User: The target is a DNA-binding response regulator from Enterococcus.

Target sequence: MKKKIILIEDDENLRRGISFYLEQEGYQVLINSRVSGAIELIKDTSPDLIILDVTLPDGNGFELCKKIRTFSTAPIFFLTAHDLESDILTGLSIGGDDYLTKPFSLAILKAKVALIVKKQIDRAKTIELLPFVLNLDTHRLFKNDQEIPMSSTEFRLINYLMKNAGVVLEKELLLETLWDDQGKFVDENALSVNIRRIRLKIEDDPKNPQYIETVRGVGYTWKKE

Starting binder: SMEELLREIRKLNQTEQDIHIYRQYLEIFPHVMEKGDEDAKRRFIEPLEFFLQTLQEKAKANQ

Predicted starting complex, target first:
Amino acid sequence: MKKKIILIEDDENLRRGISFYLEQEGYQVLINSRVSGAIELIKDTSPDLIILDVTLPDGNGFELCKKIRTFSTAPIFFLTAHDLESDILTGLSIGGDDYLTKPFSLAILKAKVALIVKKQIDRAKTIELLPFVLNLDTHRLFKNDQEIPMSSTEFRLINYLMKNAGVVLEKELLLETLWDDQGKFVDENALSVNIRRIRLKIEDDPKNPQYIETVRGVGYTWKKE
Amino acid sequence: SMEELLREIRKLNQTEQDIHIYRQYLEIFPHVMEKGDEDAKRRFIEPLEFFLQTLQEKAKANQ
Repeated sequence: MKKKIILIEDDENLRRGISFYLEQEGYQVLINSRVSGAIELIKDTSPDLIILDVTLPDGNGFELCKKIRTFSTAPIFFLTAHDLESDILTGLSIGGDDYLTKPFSLAILKAKVALIVKKQIDRAKTIELLPFVLNLDTHRLFKNDQEIPMSSTEFRLINYLMKNAGVVLEKELLLETLWDDQGKFVDENALSVNIRRIRLKIEDDPKNPQYIETVRGVGYTWKKE
Repeated sequence: SMEELLREIRKLNQTEQDIHIYRQYLEIFPHVMEKGDEDAKRRFIEPLEFFLQTLQEKAKANQ
């Protein structure tokens, strides 16, 4: 599925050139020429990136960015005139992710777009609950950038707990989820053994766990700070 | 041809923005010729013609 880019730029010739170039690079590009209609387009498409000219005929791109940030975390990449350093600082302070000053080369635009899109792909493939990062593709867990070796069962259990951080997961639900595929009968002892093994690997003091909490008589939860 | 369109566009560039757009089309052209299939080459002509038309209209309005 192609990554979707919304380009908000009023100069039709600049817009056509950028759109053509990005489409040749494999992106789907959706066009808006002004502030009007941009919010609806963003909501309707849920884009992977928004490229936003600061100067638009019916408003200011920085003000539009503020409105977008009330409902979207999509990366925003500004195109701006090279007038004042204050314009760049303003864009970054209100939630912009990067910028290019006009005139710019398409090669640099391509490189910056690829980096932002790559970051979004990598975030979608990971669960980050610092100090931990769980990679869903490779089944690898890191604590403070150091890999923690996990068995297949331990990965499935940690994945389920981290996906539902802050929620108390009942013992029965955990047993059904973890052994549902190939397992026959698995009792609470198998669950508690795996929780203990995980705690030995991830907790600073397994006797006083800070990440995986037991809720007595109910189940387990990944503590959210 | 695409080369002929680019030469005509170069003659009519009036503003820094026009020059910027022209240079971007110069960046796109070799990519189209190296990587583009026949459809991509055909589709690239449309933006060039539109840009030339825009510049011709500007030149007319400034007379």

Expert: The structures and outcomes discussed here are computed predictions, plausible but unverified by experiment.

User: Binder E46, in helix 3, forms a salt bridge with target R16. What does E46V do?

Expert: It is predicted to diminish binding, and the model finds no reliable pose. Valine cannot pair with arginine, which may matter in this starting interface. The starting design remains the incumbent.

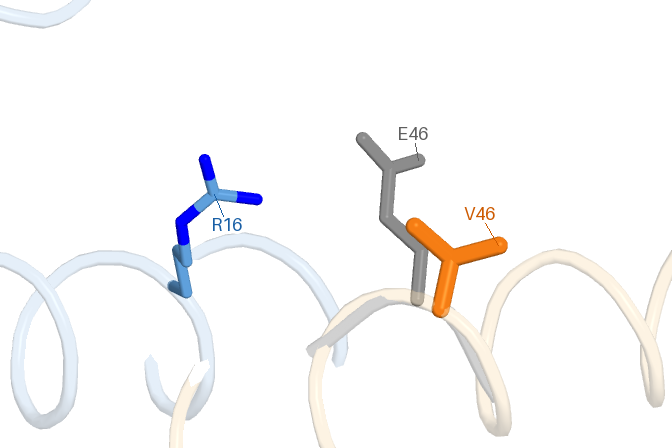
E46V overlaid on the earlier pose near target R16, with the old side chain gray, the new one orange and target residues blue. In every panel, a dashed line is a polar contact in that particular model; only those that persist from model to model count as bonds in the text.

User: T54, also in helix 3, hydrogen-bonds to target N13. What about T54V?

Expert: This design is a poorer predicted binder, with an uncertain pose, and is dropped. Valine has threonine's shape without its hydroxyl, so the hydrogen bond probably matters.

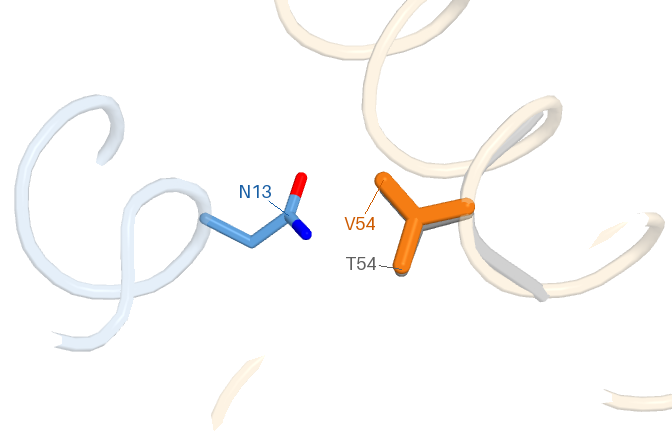
T54V overlaid on the earlier pose beside target N13.

User: H20, in helix 2, rests against target K102, P103 and F104 and hydrogen-bonds to the F104 backbone. And H20M?

Expert: It outperforms in silico and becomes the incumbent. Methionine gives up the hydrogen bond but keeps the packing and also reaches target L14. A flexible, nonpolar chain seems to suit this largely hydrophobic patch.

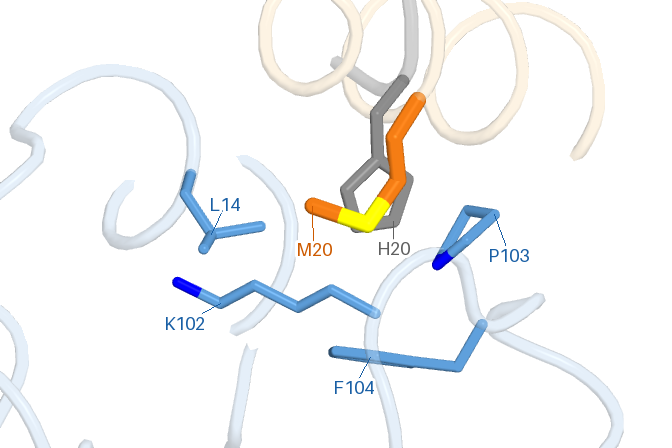
H20M with target L14, K102, P103 and F104.

User: What about P30V, M33R and A40I together? P30 and M33, in helix 2, make no lasting target contact, while A40, in helix 3, grazes target F20 and Q24.

Expert: The design is expected to be a much weaker binder and is discarded. No dependable pose emerges. Isoleucine may crowd the target at position 40, but the mutations' effects cannot be separated.

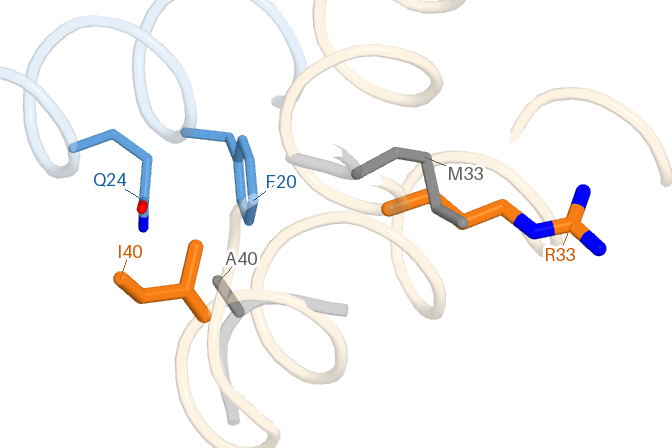
A40I and M33R overlaid on the earlier pose, with target F20 and Q24.

User: E3, in helix 1, has no stable target contact, and P47, in helix 3, only brushes target N13 and R16. How do E3R and P47I fare?

Expert: They are predicted to boost binding greatly, and both carry forward. R3 stays off the interface, while I47 packs against target R16 and F20. Binder R43 now meets target F20 and forms a salt bridge with target E23, though binder E46 loses its bridge and Y25 its hydrogen bond to target G17. Replacing proline plausibly steadies the helix and fills a gap, but neither mutation is tested alone.

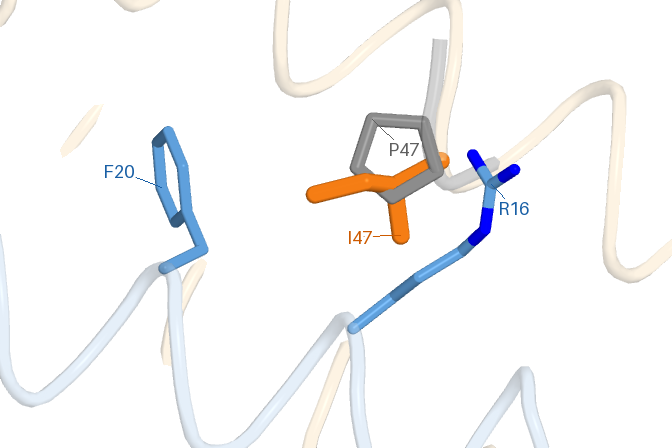
P47I with target R16 and F20.

User: Next come R10E, in helix 1, with P30V and M33R. None of the original residues holds a steady target contact. What happens?

Expert: The result is a better predicted binder and the new incumbent. The new residues also stay off the target, and binder H31 gains contact with target Q24, which hardly explains the improvement. Since P30V and M33R are tolerated here, suspicion for the earlier loss falls on A40I, although the background differs.

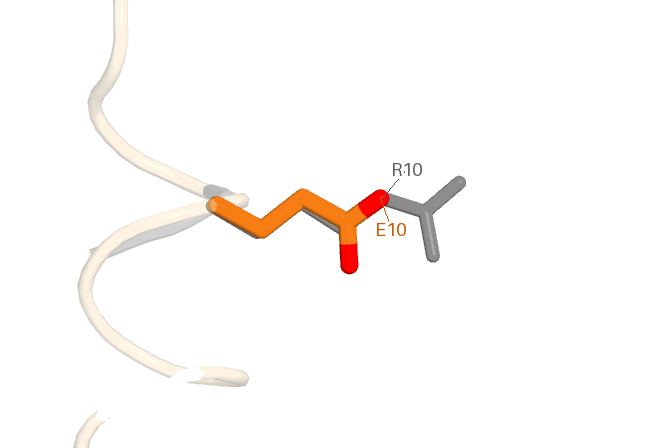
R10E, with no target residue close enough to draw.

User: E27, in helix 2, touches target S105 and L106 and hydrogen-bonds to the L106 and A107 backbone. F51, in helix 3, lies against target N13 and bonds to it through its own backbone. What do E27G and F51Y do?

Expert: The pair underperforms badly in silico and is not kept. G27 scarcely reaches L106, and Y51 keeps the packing without the hydrogen bond. Binder Q17 also loses a hydrogen bond the incumbent makes to target K102. Glycine removes the carboxylate and can loosen a helix, though tyrosine may share the blame.

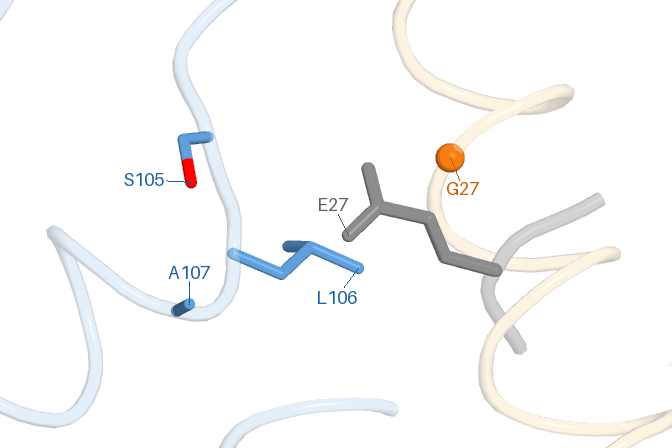
E27G with target S105, L106 and A107.

User: What about E27I, A40N and F44L? E27 bonds to that target backbone, A40 skims target F20 and Q24, and F44, in helix 3, presses against target F20.

Expert: Predicted binding diminishes sharply, so the incumbent stands. N40 packs against target F20 and hydrogen-bonds to target Q24, but I27 retains only L106 packing and L44 hardly meets F20. The lost backbone bonds and aromatic contact probably outweigh the gains.

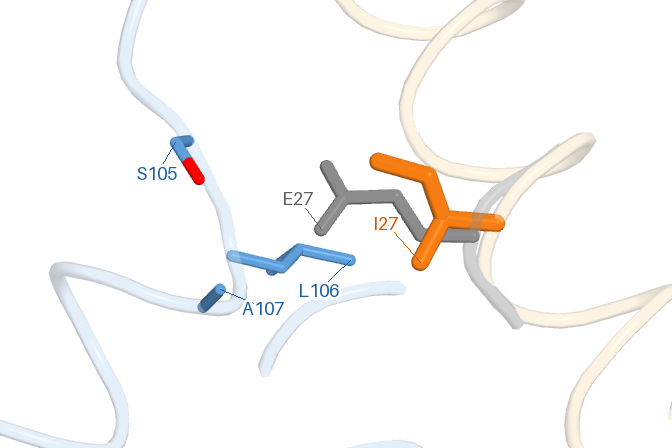
E27I with target S105, L106 and A107.

User: Y25, in helix 2, covers target G17 and hydrogen-bonds to the N13 backbone. How does Y25Q compare?

Expert: It is a poorer predicted binder and is set aside. Q25 makes no persistent target contact. Glycine leaves an open patch on the target helix, which a broad ring probably covers better than a slender polar chain.

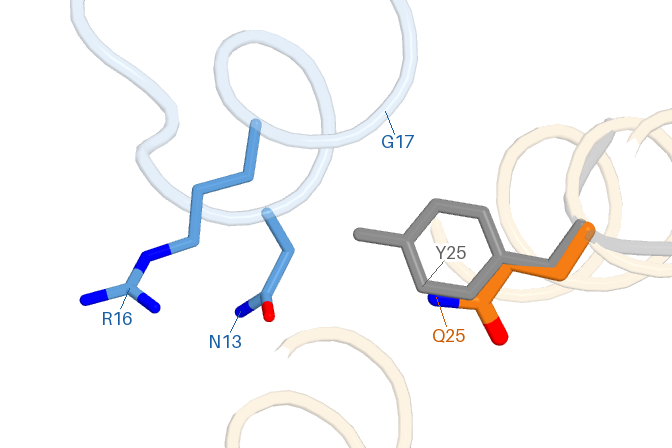
Y25Q with target N13, R16 and G17.

User: I28, in helix 2, nestles among target G17, F20, Y21 and L106. What if I28V accompanies E27M, which replaces the glutamate bonded to the target backbone?

Expert: That design is expected to bind far more weakly, and the incumbent stays. M27 touches only L106, and V28 only F20. Methionine cannot replace the carboxylate's hydrogen bonds, and valine seems too short for its site, so either could be responsible.

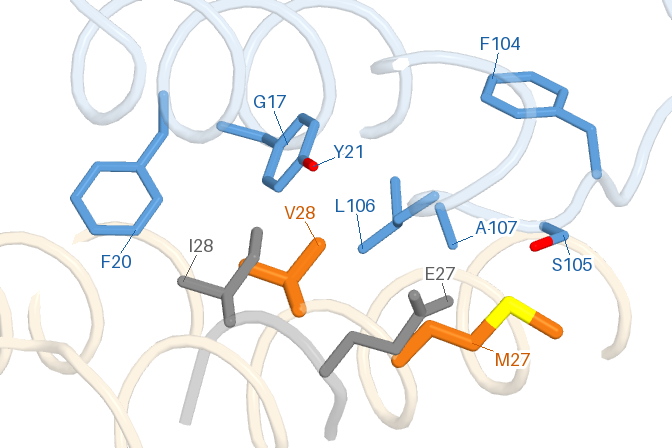
I28V and E27M with target G17, F20, Y21, S105 and L106.

User: F44 contacts target F20, and F51 contacts target N13. What comes of F44Y with F51D?

Expert: They are predicted to diminish binding greatly and are rejected. Y44 still meets F20, while D51 hydrogen-bonds to N13 and forms a salt bridge with target R16. However, binder M20 and Q24 lose interactions with target F104, and binder K35 sits near the like-charged target K110. The new polar contacts apparently cannot repay the lost packing, though Y44 may contribute.

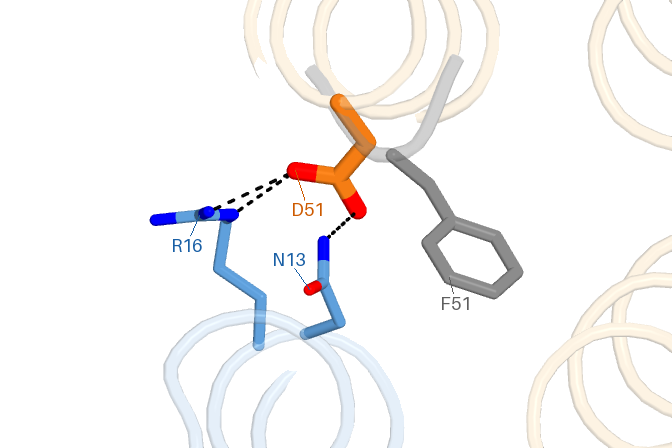
F51D with target N13 and R16.

User: In helix 2, Q17 hydrogen-bonds to target D11 and K102, while Q24 bonds to the target F104 backbone and touches L106. And Q17K with Q24W?

Expert: This is a much poorer predicted binder, leaving the incumbent in place. K17 forms a salt bridge with D11 but no longer bonds to K102. W24 keeps the backbone bond and packs against target L14, I18, F104 and L106, yet binder M20 loses F104, I21 loses L14, and E27 loses its A107 bond. The bulky ring may displace its neighbors, and lysine may be unwelcome near K102.

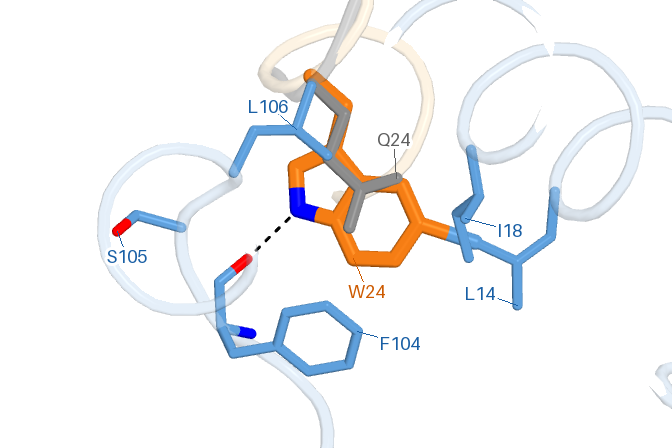
Q24W with target L14, I18, F104, S105 and L106.

User: What does Y25V do to the tyrosine's contacts with target N13 and G17?

Expert: It underperforms by a wide margin in silico and is dropped. V25 has no steady hold on the target, and nearby contacts shift, with binder I21 leaving N13. Like glutamine, valine apparently cannot match tyrosine's reach and flat surface.

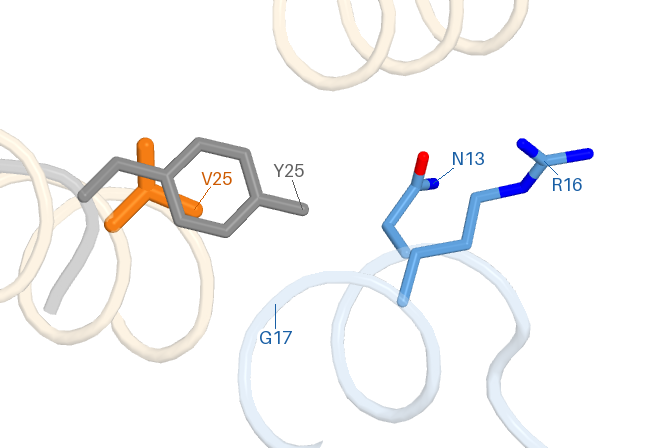
Y25V with target N13, R16 and G17.

User: I21, in helix 2, sits against target N13 and L14, and F51 also meets N13. How do I21Q and F51N fare?

Expert: Binding is expected to be far weaker, with no trustworthy pose, so neither is kept. Both trade hydrophobic side chains for amides, which plausibly undermines packing around N13.

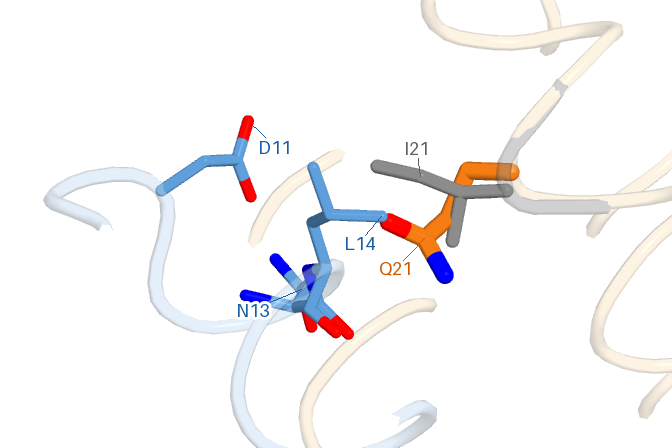
I21Q overlaid on the earlier pose, with target D11, N13 and L14.

User: And I21T with F51W, at those same contacts with target N13 and L14?

Expert: This design is also a much poorer predicted binder. T21 keeps both contacts and adds a hydrogen bond to target D11, while W51 touches N13 without the backbone bond. Binder Q17, M20 and Q24 lose contacts with target K102, F104 and L106, respectively. The changed sizes may shift the fit, though neither mutation is isolated.

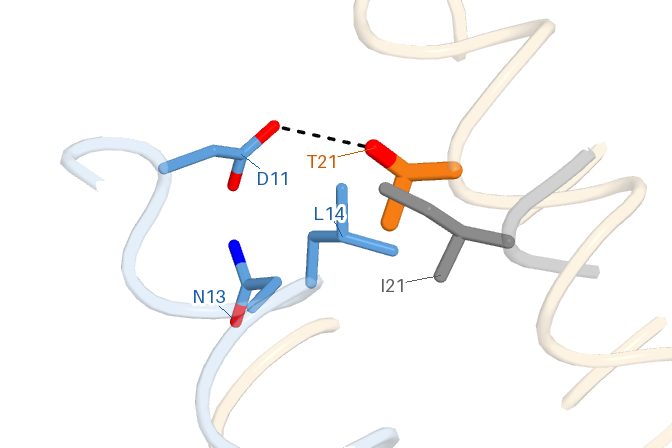
I21T with target D11, N13 and L14.

User: Which design is best overall?

Expert: The incumbent, carrying E3R, R10E, H20M, P30V, M33R and P47I, is a far better predicted binder than the start, with a confidently modelled interface.

Its sequence: SMRELLREIEKLNQTEQDIMIYRQYLEIFVHVREKGDEDAKRRFIEILEFFLQTLQEKAKANQ

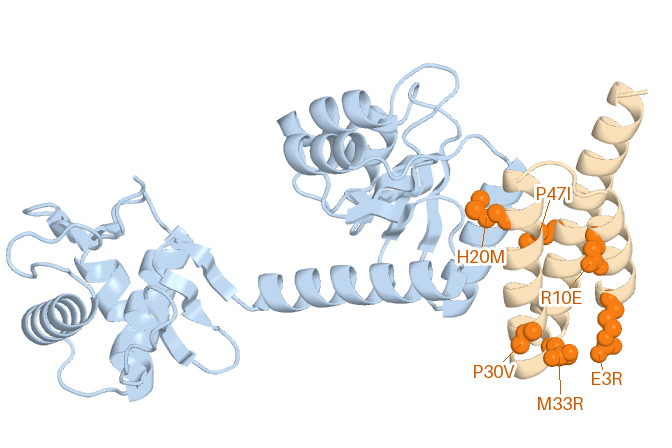
The final complex, with the target pale blue, the binder pale orange and side chains that differ from the start as orange spheres.

User: What does this target want from a binder?

Expert: The predictions favor nonpolar packing from helices 2 and 3, edged by hydrogen bonds. Single mutations support flexible methionine at binder position 20, tyrosine at 25 over target G17, and threonine's hydroxyl at 54 beside target N13.

Combined mutations suggest, less directly, isoleucine at 21, 28 and 47, phenylalanine at 44 and 51, glutamine at 17 and 24, and glutamate at 27 to bond with the target backbone. Binder V32 and R43 add packing against target F20, with R43 also pairing with target E23, while binder F50 covers target E12, N13 and R16.

The predictions disfavor shrinking the hydrophobic contacts, removing the carboxylate at 27 and, more tentatively, adding bulk at 24 or 40. A new salt bridge or hydrogen bond is no assurance of stronger predicted binding when neighboring contacts are lost.